The target is the RNA-binding protein KhpB from Desulfonatronum, or possibly one domain of it.

Target sequence: MSEPKEFQSKSVDDAIEEACSFFSCVRDELEITIVEGGSAGIFGLVGVKKARIKAQPRVRLSELETMIRAVTERITAAIVDNPRVVVEHQSDLIKATIKSSDDMDRLLGRDGQVLGAVEYVVNRIVARRWPSAVRIMLDADGFRERQDQELSALAVTLAEKAKSTQSPQSTKPLPSYQRRIVHMALQTVMDIQTKSKGDGPLKRVLIIAKAPPSQDDAKAESLPQQDS

Starting binder sequence: MNKESIEKLEKQFQKRVSAVFKELEGKSKEDAEEYRKLRKAMNILFKAFLEKHGGNFTSESVKSVLKFLENMLEMFEAMLEPKKKR

Here is the predicted structure of the unmutated complex.
Amino acid sequence: MSEPKEFQSKSVDDAIEEACSFFSCVRDELEITIVEGGSAGIFGLVGVKKARIKAQPRVRLSELETMIRAVTERITAAIVDNPRVVVEHQSDLIKATIKSSDDMDRLLGRDGQVLGAVEYVVNRIVARRWPSAVRIMLDADGFRERQDQELSALAVTLAEKAKSTQSPQSTKPLPSYQRRIVHMALQTVMDIQTKSKGDGPLKRVLIIAKAPPSQDDAKAESLPQQDS
Amino acid sequence: MNKESIEKLEKQFQKRVSAVFKELEGKSKEDAEEYRKLRKAMNILFKAFLEKHGGNFTSESVKSVLKFLENMLEMFEAMLEPKKKR
Repeated sequence: MSEPKEFQSKSVDDAIEEACSFFSCVRDELEITIVEGGSAGIFGLVGVKKARIKAQPRVRLSELETMIRAVTERITAAIVDNPRVVVEHQSDLIKATIKSSDDMDRLLGRDGQVLGAVEYVVNRIVARRWPSAVRIMLDADGFRERQDQELSALAVTLAEKAKSTQSPQSTKPLPSYQRRIVHMALQTVMDIQTKSKGDGPLKRVLIIAKAPPSQDDAKAESLPQQDS
Repeated sequence: MNKESIEKLEKQFQKRVSAVFKELEGKSKEDAEEYRKLRKAMNILFKAFLEKHGGNFTSESVKSVLKFLENMLEMFEAMLEPKKKR
């Protein structure tokens, strides 16, 4: 029986000890949610409000983390030497961070295609072995943040090129998340218009100089070209 | 030489992967998209593995290729098993 149970006592610490006794385990082996912390009594009386917690053993969560670590380390050992995986629970997913003393470029190369491939396989294996739905995200060496920063820098470079050449510039096809990064990077760049182009989940961002130059340029300039 | 041995092992790996996916397709045609994505992922991993050992065909390189193949086959075999309950 692994359902959370509610415990009520004079304090959070006492409620936790009651939970430990009930489940025959130590505090570190419980998943605890504080429902109500209790009161020390504002008017010199101990309030009738008692501390309330919900608790259940962590054993199932520990088994899941062990499985994710083992599967992920086994797969990545083919790519980098001596991988270690740190597993963190987040609100709606589990983050697995891969660490190694080896060069991480083999794992992170080709815009993270290898990391994505490991992530996909790990998710498929865990989905077959674990009875409930789990979503696992892999990261290594801050790759996600660096990728965003590189894309932002590229966007600015393309915007400057669009202004200097007065010709539309375009990114490679990007997923929605990355298109948002391009739009955000260019919010403060003067005289630039951005437009997503294409169908489906991967679209290009077209980057166009917004205002035409002086009056003598107005007749010579045609409409911005769209890049397909 | 060692390059030819690696190419032979690569072909053996591709045949084994294809056999596993053919069996999976036989069990569920509704999962064809999942099979394509999984095959693509496995090919990406194999290419990354070859790049780790590209051009270095020592006895250690051969051991690494065999270890990679063994690990991949074990993962495929786990995917052929029925889903487990806890």

Every structure and every effect reported here is computed by prediction rather than measured.

## Trial 1: Positions 51 and 52

The mutations p.Glu51Ala + p.Lys52Leu alter the binder's second helix. Glu51 forms a salt bridge with target Arg110, while Lys52 pairs with target Asp81 and rests against Ile79 and Arg106. Modeling suggests that the binder loses affinity, so the starting design remains the incumbent. Ala51 only grazes target Arg110, and Leu52 retains just Arg106. The lost salt bridges are the likely cost, although their shares cannot be separated.

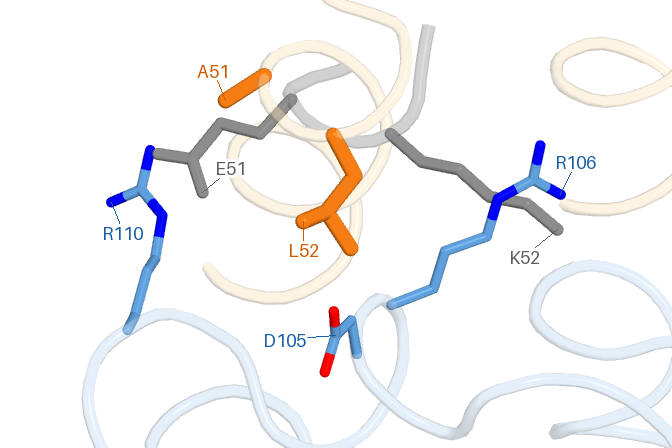
Binder mutations p.Glu51Ala + p.Lys52Leu, with old side chains gray, new ones orange, and target Asp105, Arg106 and Arg110 blue. Each close-up shows one of several predicted models, with close polar atoms joined by dashes; the discussion ignores those that don't recur across predictions.

## Trial 2: Positions 38 and 86

The pair p.Leu38Asn + p.Arg86Lys replaces a leucine lying against target Tyr120 and a terminal arginine that brushes target Trp130 and Pro131. The binder is predicted to bind about equally well, and the incumbent stays. Asn38 keeps the packing and hydrogen-bonds to target Tyr120 and Arg124, perhaps offsetting the loss of binder Glu34's backbone hydrogen bond to Tyr120. Lys86 has no lasting partner.

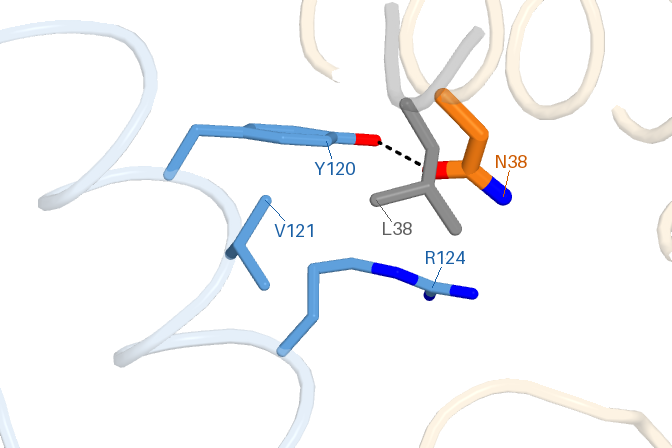
Binder p.Leu38Asn beside target Tyr120, Val121 and Arg124.

## Trial 3: Position 34

The mutation p.Glu34Phe removes a second-helix glutamate that packs and forms a salt bridge with target Arg124, and whose backbone hydrogen-bonds to target Tyr120. Its computed effect is to reduce binding, and it is discarded. Phe34 keeps only the packing on Arg124; a rigid ring may fit poorly here.

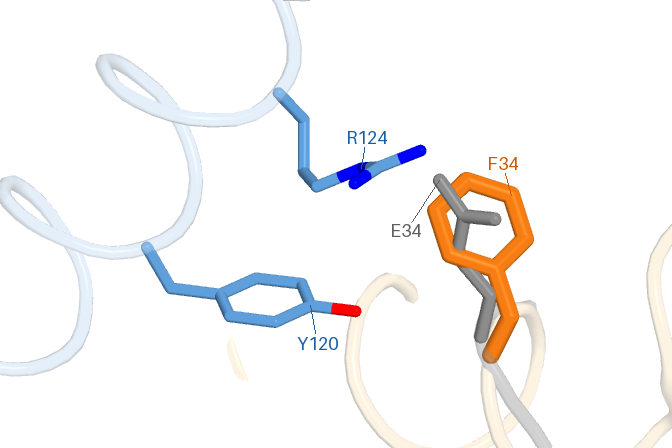
Binder p.Glu34Phe with target Tyr120 and Arg124.

## Trial 4: Position 78

In the binder's third helix, p.Ala78Ser changes an alanine that scarcely reaches target Arg129. Modeled affinity is essentially retained, and the incumbent stands. Ser78 merely skims target Arg128 and Arg129, so its hydroxyl apparently adds little.

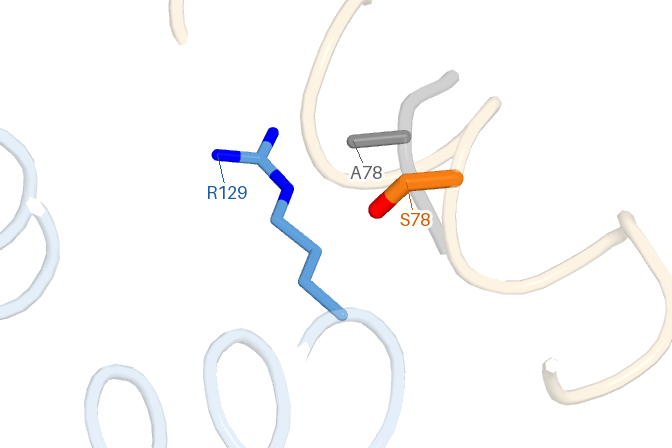
Binder p.Ala78Ser near target Arg129.

## Trial 5: Positions 48 and 75

Before p.Ala48Ile + p.Met75Gln, binder Ala48 sits against target Ile79 and Val114, and binder Met75 against target Ile75 and Ile125. With these mutations, the binder is expected to bind worse, and neither is kept. Ile48 adds contact with target Arg110, whereas Gln75 loses target Ile75. Crowding at 48 or a polar amide on a hydrophobic patch could be responsible.

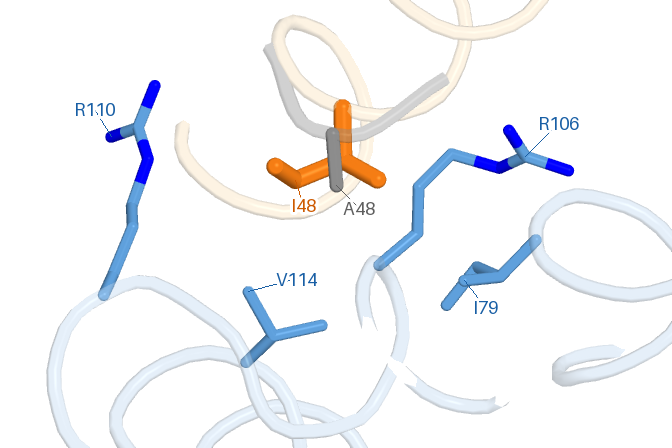
Binder p.Ala48Ile among target Ile79, Arg106, Arg110 and Val114.

## Trial 6: Position 86

Here p.Arg86Lys appears alone, replacing the arginine that lightly touches target Trp130 and Pro131. It leaves predicted binding about as it was and is not adopted. Lys86 makes no persistent contact, suggesting that the terminus contributes little.

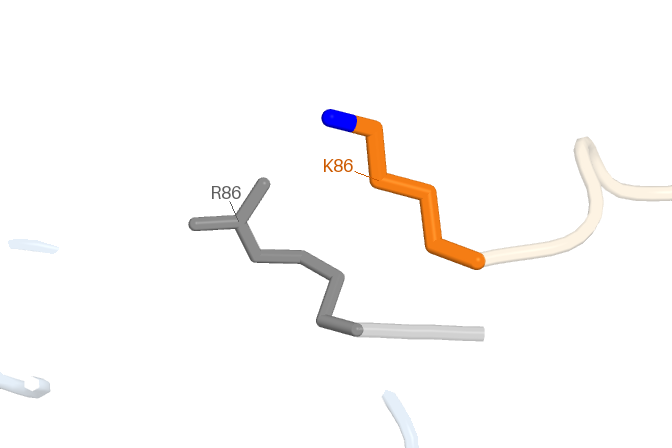
Binder p.Arg86Lys, with no target residue close enough to draw.

## Trial 7: Position 86

The mutation p.Arg86Met removes the charge of the same loosely engaged arginine. Modeling suggests that affinity holds roughly steady, and the incumbent remains. Met86 also finds no stable partner, so side-chain charge here seems unimportant.

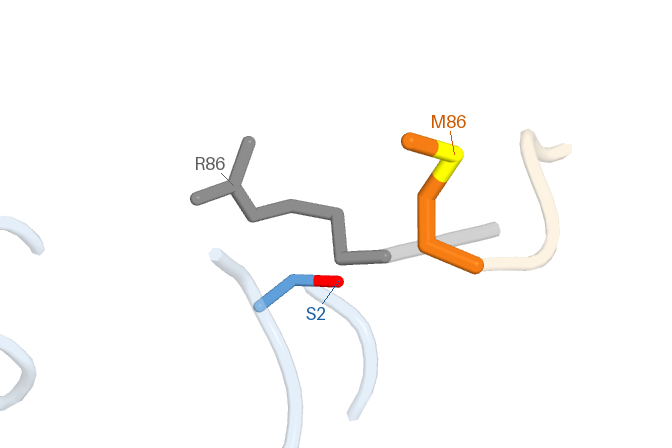
Binder p.Arg86Met with target Ser2.

## Trial 8: Position 34

With p.Glu34Gln, a neutral amide replaces the glutamate that engages target Tyr120 and Arg124. The binder is predicted to bind about as well as the incumbent, which stays. Gln34 only brushes those residues, while binder Lys52 gains contact with target Val80. The salt bridge at 34 therefore appears dispensable.

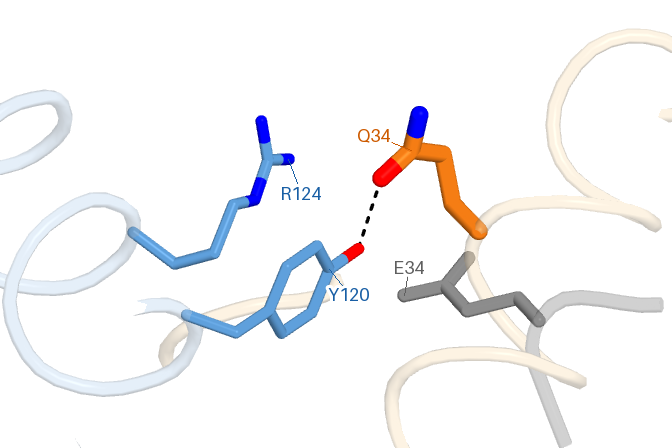
Binder p.Glu34Gln with target Tyr120 and Arg124.

## Trial 9: Positions 37, 41 and 44

The set p.Lys37Phe + p.Ala41Ile + p.Ile44Tyr spans successive turns of the second helix. Lys37 lies on target Tyr120, Ala41 on target Ala117, and Ile44 on target Gln113, Val114 and Ala117. The computed effect is a large reduction in binding, and the set is rejected. The variant cannot be placed reliably, so contacts offer no explanation. Plausibly, the added bulk holds closely packed helices apart.

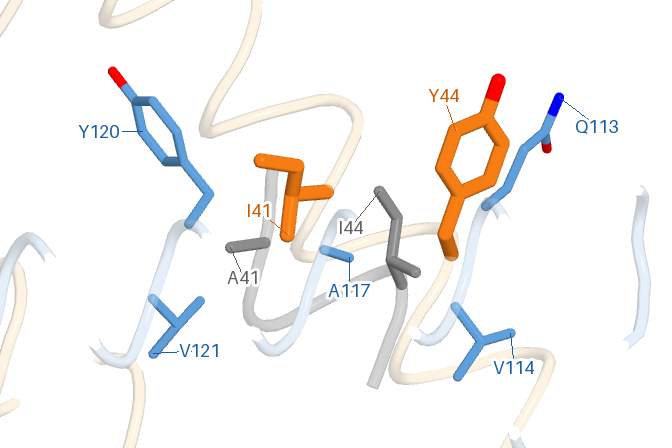
Binder p.Ala41Ile + p.Ile44Tyr with target Gln113, Val114, Ala117, Tyr120 and Val121.

## Trial 10: Positions 41, 75 and 86

The mutations p.Ala41Asp + p.Met75His + p.Arg86Gln replace the alanine facing target Ala117, the methionine on target Ile75 and Ile125, and the peripheral terminal arginine. Modeling indicates lower affinity, and none is kept. Asp41 adds target Tyr120, His75 loses target Ile75 but hydrogen-bonds to Arg129, and Gln86 is unengaged. Given the tolerance at 86, polarity at 41 or 75 is the likelier cause.

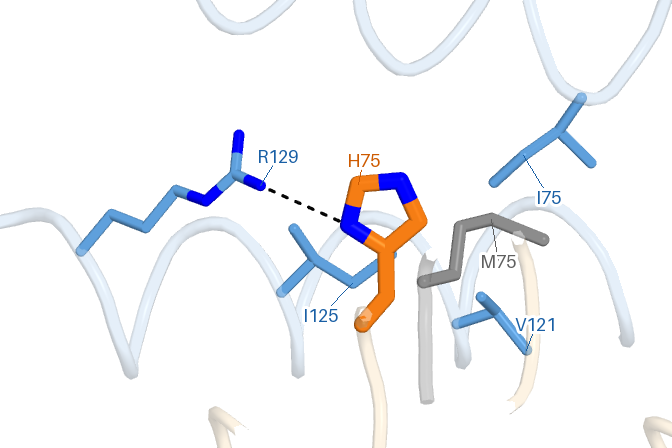
Binder p.Met75His among target Ile75, Val121, Ile125 and Arg129.

## Trial 11: Positions 8, 49 and 71

Before p.Lys8Ala + p.Phe49Tyr + p.Asn71Leu, first-helix Lys8 has no regular target contact, Phe49 rests on target Ala78, and Asn71 grazes target Arg74. The variant is expected to bind about equally well, leaving the incumbent in place. Ala8 stays unengaged, Tyr49 preserves its contact, and Leu71 settles against target Arg74, apparently without net benefit.

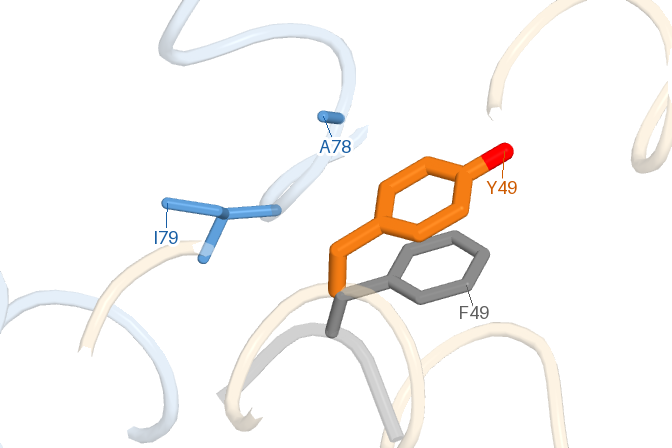
Binder p.Phe49Tyr beside target Ala78 and Ile79.

## Trial 12: Position 44

The mutation p.Ile44Lys puts a charge where isoleucine covers target Gln113, Val114 and Ala117. It reduces predicted binding and is dropped. Lys44 retains only Ala117, and binder Glu34 loses its hold on target Arg124. A branched hydrophobic side chain probably covers this largely nonpolar surface better.

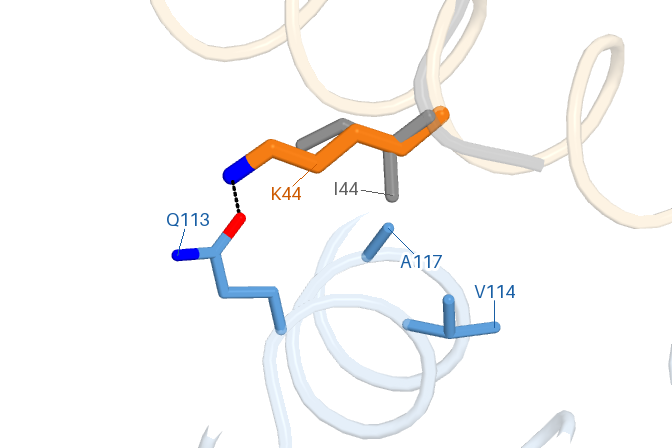
Binder p.Ile44Lys facing target Gln113, Val114 and Ala117.

## Trial 13: Positions 45, 52 and 79

This trial combines p.Leu45Ile + p.Lys52Arg + p.Met79Leu. Leu45 touches target Ala117 and Val118; Lys52 engages target Ile79, Asp81 and Arg106; and Met79 lies on target Arg124, its backbone hydrogen-bonding to Arg128. Modeling suggests that the binder gains affinity, and this variant becomes the incumbent.

Ile45 additionally reaches target Ile75 and Val121. Arg52 keeps the lysine's partners, hydrogen-bonds to the backbone of target Ala77 and Ala78, and packs against Ala78 and Val80, although it lies near the like charge of Arg106. Leu79 gains target Ile125 but loses the backbone bond. Fuller hydrophobic packing and arginine's extra hydrogen-bond donors may both help, but no mutation is isolated.

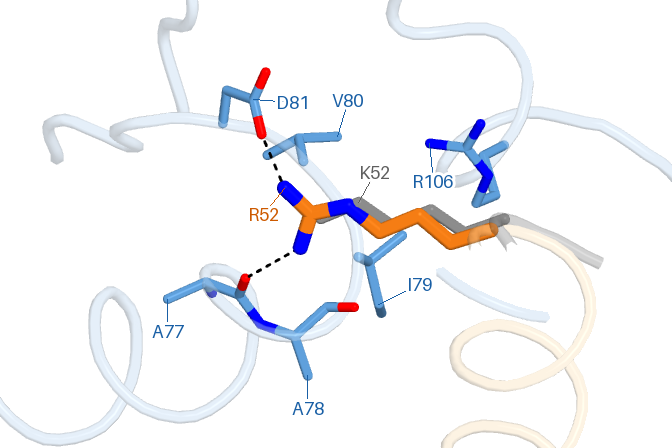
Binder p.Lys52Arg with target Ala77 through Asp81 and Arg106.

## Trial 14: Positions 31, 34 and 84

The set p.Asp31Trp + p.Glu34Asp + p.Lys84Met changes an unengaged loop aspartate, the glutamate paired with target Arg124, and a tail lysine skimming target Arg128, Arg129 and Pro131. The binder is predicted to bind worse, so the incumbent stays. Trp31 hardly reaches Arg124, Asp34 keeps the salt bridge without the packing, and Met84 has no steady partner. Elsewhere, binder Tyr35, Met42 and Met75 lose target Arg128, Val121 and Ile75, respectively, so the cost may be distributed.

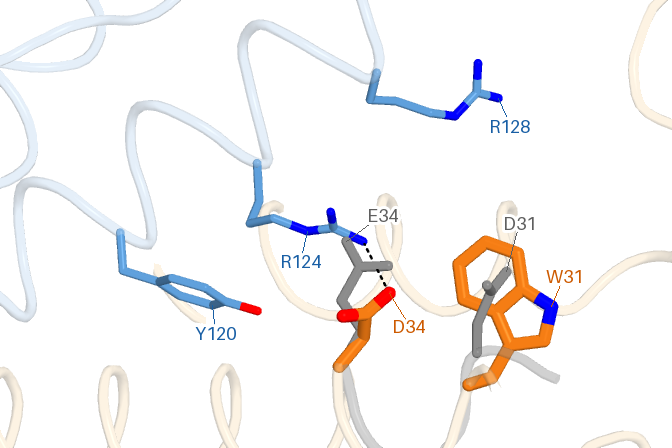
Binder p.Asp31Trp + p.Glu34Asp near target Tyr120, Arg124 and Arg128.

## Trial 15: Position 52

The mutation p.Arg52His replaces the arginine that spans target Ala77 through Asp81 and touches Arg106. Its effect is to weaken computed binding, and Arg52 is retained. His52 packs against target Ile79 and Arg106 and hydrogen-bonds to the latter, but the backbone bonds and salt bridge disappear. Histidine is probably too short and too weakly charged to supply them.

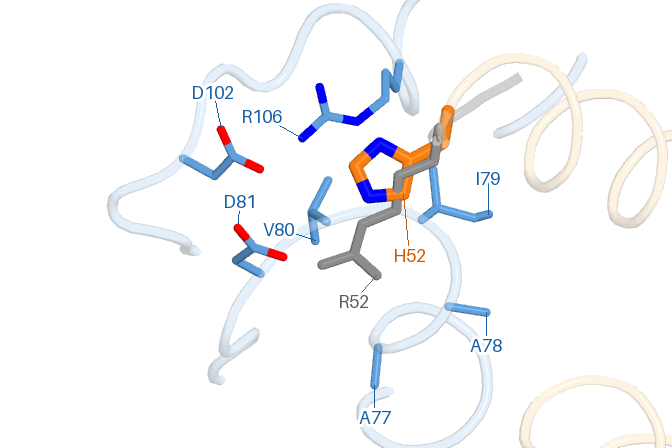
Binder p.Arg52His with target Ala77 through Asp81, Asp102 and Arg106.

## Trial 16: Positions 35 and 49

Before p.Tyr35Trp + p.Phe49Met, Tyr35 hydrogen-bonds to target Arg128 and Phe49 leans on target Ala78. Modeling indicates higher affinity, and both mutations enter the incumbent. Trp35 only grazes Arg128 and Met49 keeps Ala78, while binder Asn71 and Leu79 lose their packing on target Arg74 and Arg124, respectively. These contacts do not explain the gain.

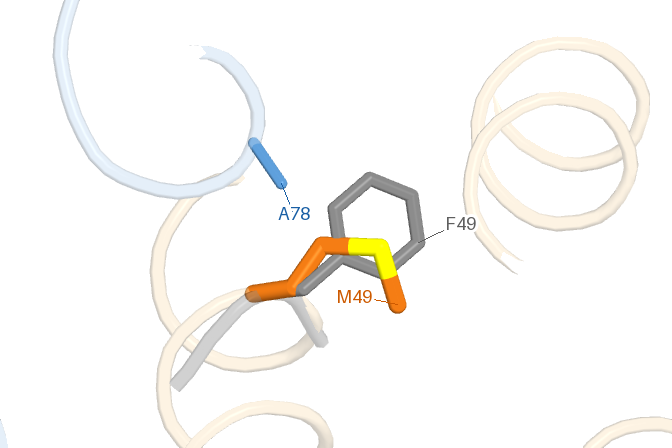
Binder p.Phe49Met against target Ala78.

## Trial 17: Position 78

The mutation p.Ala78Ser recurs in the new incumbent, where binder Ala78 lightly touches target Arg128 and Arg129. The binder is expected to bind about equally well, and alanine stays. Ser78 makes the same faint contacts, again suggesting a peripheral position.

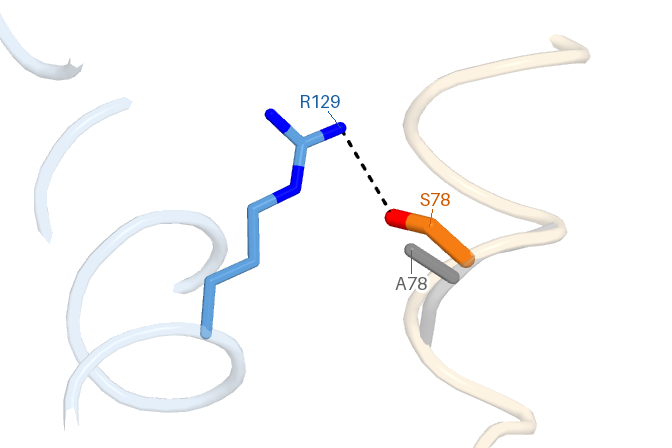
Binder p.Ala78Ser beside target Arg129.

## Trial 18: Position 34

With p.Glu34Met, a nonpolar chain replaces the glutamate bonded to target Tyr120 and Arg124. This boosts predicted binding, and the variant becomes the incumbent. Met34 keeps only the packing on Arg124. Binder Asn71 and Met72 gain target Arg74 and Val121, respectively, while binder Ile45 exchanges target Ile75 and Val121 for Ile79. Since phenylalanine fares worse and glutamine is neutral, albeit in an earlier incumbent, the position may reward hydrophobicity combined with flexibility.

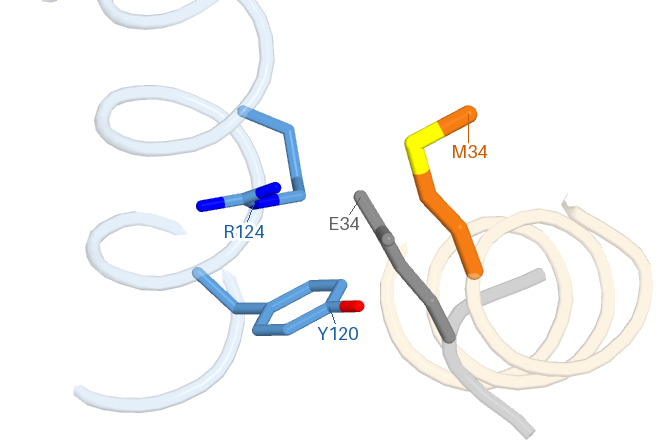
Binder p.Glu34Met with target Tyr120 and Arg124.

## What the predictions favor

The best design overall carries p.Glu34Met + p.Tyr35Trp + p.Leu45Ile + p.Phe49Met + p.Lys52Arg + p.Met79Leu. Its interface is modeled with confidence, and it is predicted to bind far better than the starting design.

Final binder sequence: MNKESIEKLEKQFQKRVSAVFKELEGKSKEDAEMWRKLRKAMNIIFKAMLERHGGNFTSESVKSVLKFLENMLEMFEALLEPKKKR

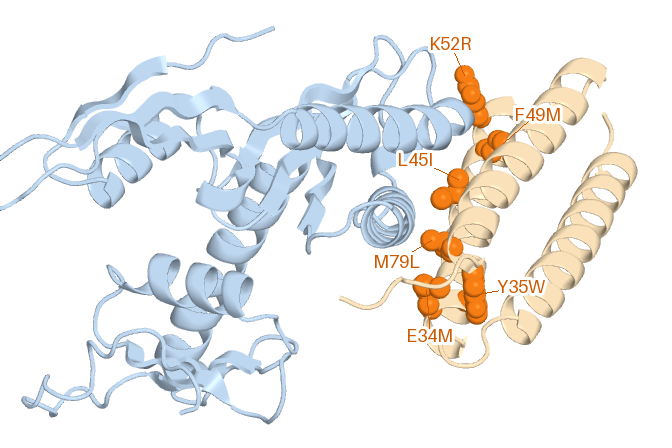
The final complex, with the target pale blue, the binder pale orange, and side chains that differ from the start as orange spheres.

The predictions favor a closely fitted hydrophobic face, built from the binder's second and third helices, over target Ile75, Ile79, Val114, Ala117, Val118, Val121 and Ile125. On the binder, this means isoleucine at 44 and, on evidence from combined mutations only, alanine at 41 and 48, isoleucine at 45 and methionine at 75. Binder Trp35, Met49 and Leu79 belong to favorable combinations, but their individual value is unresolved.

At the edges, binder position 52 favors arginine, which reaches both target Asp81 and the neighboring backbone, while position 34 favors a flexible methionine alongside target Arg124. The substitutions tried at binder positions 78 and 86 matter little. The predictions disfavor phenylalanine at 34, histidine at 52, removal of the charges at 51 and 52 together, and combinations that bring bulk or polarity into the hydrophobic center.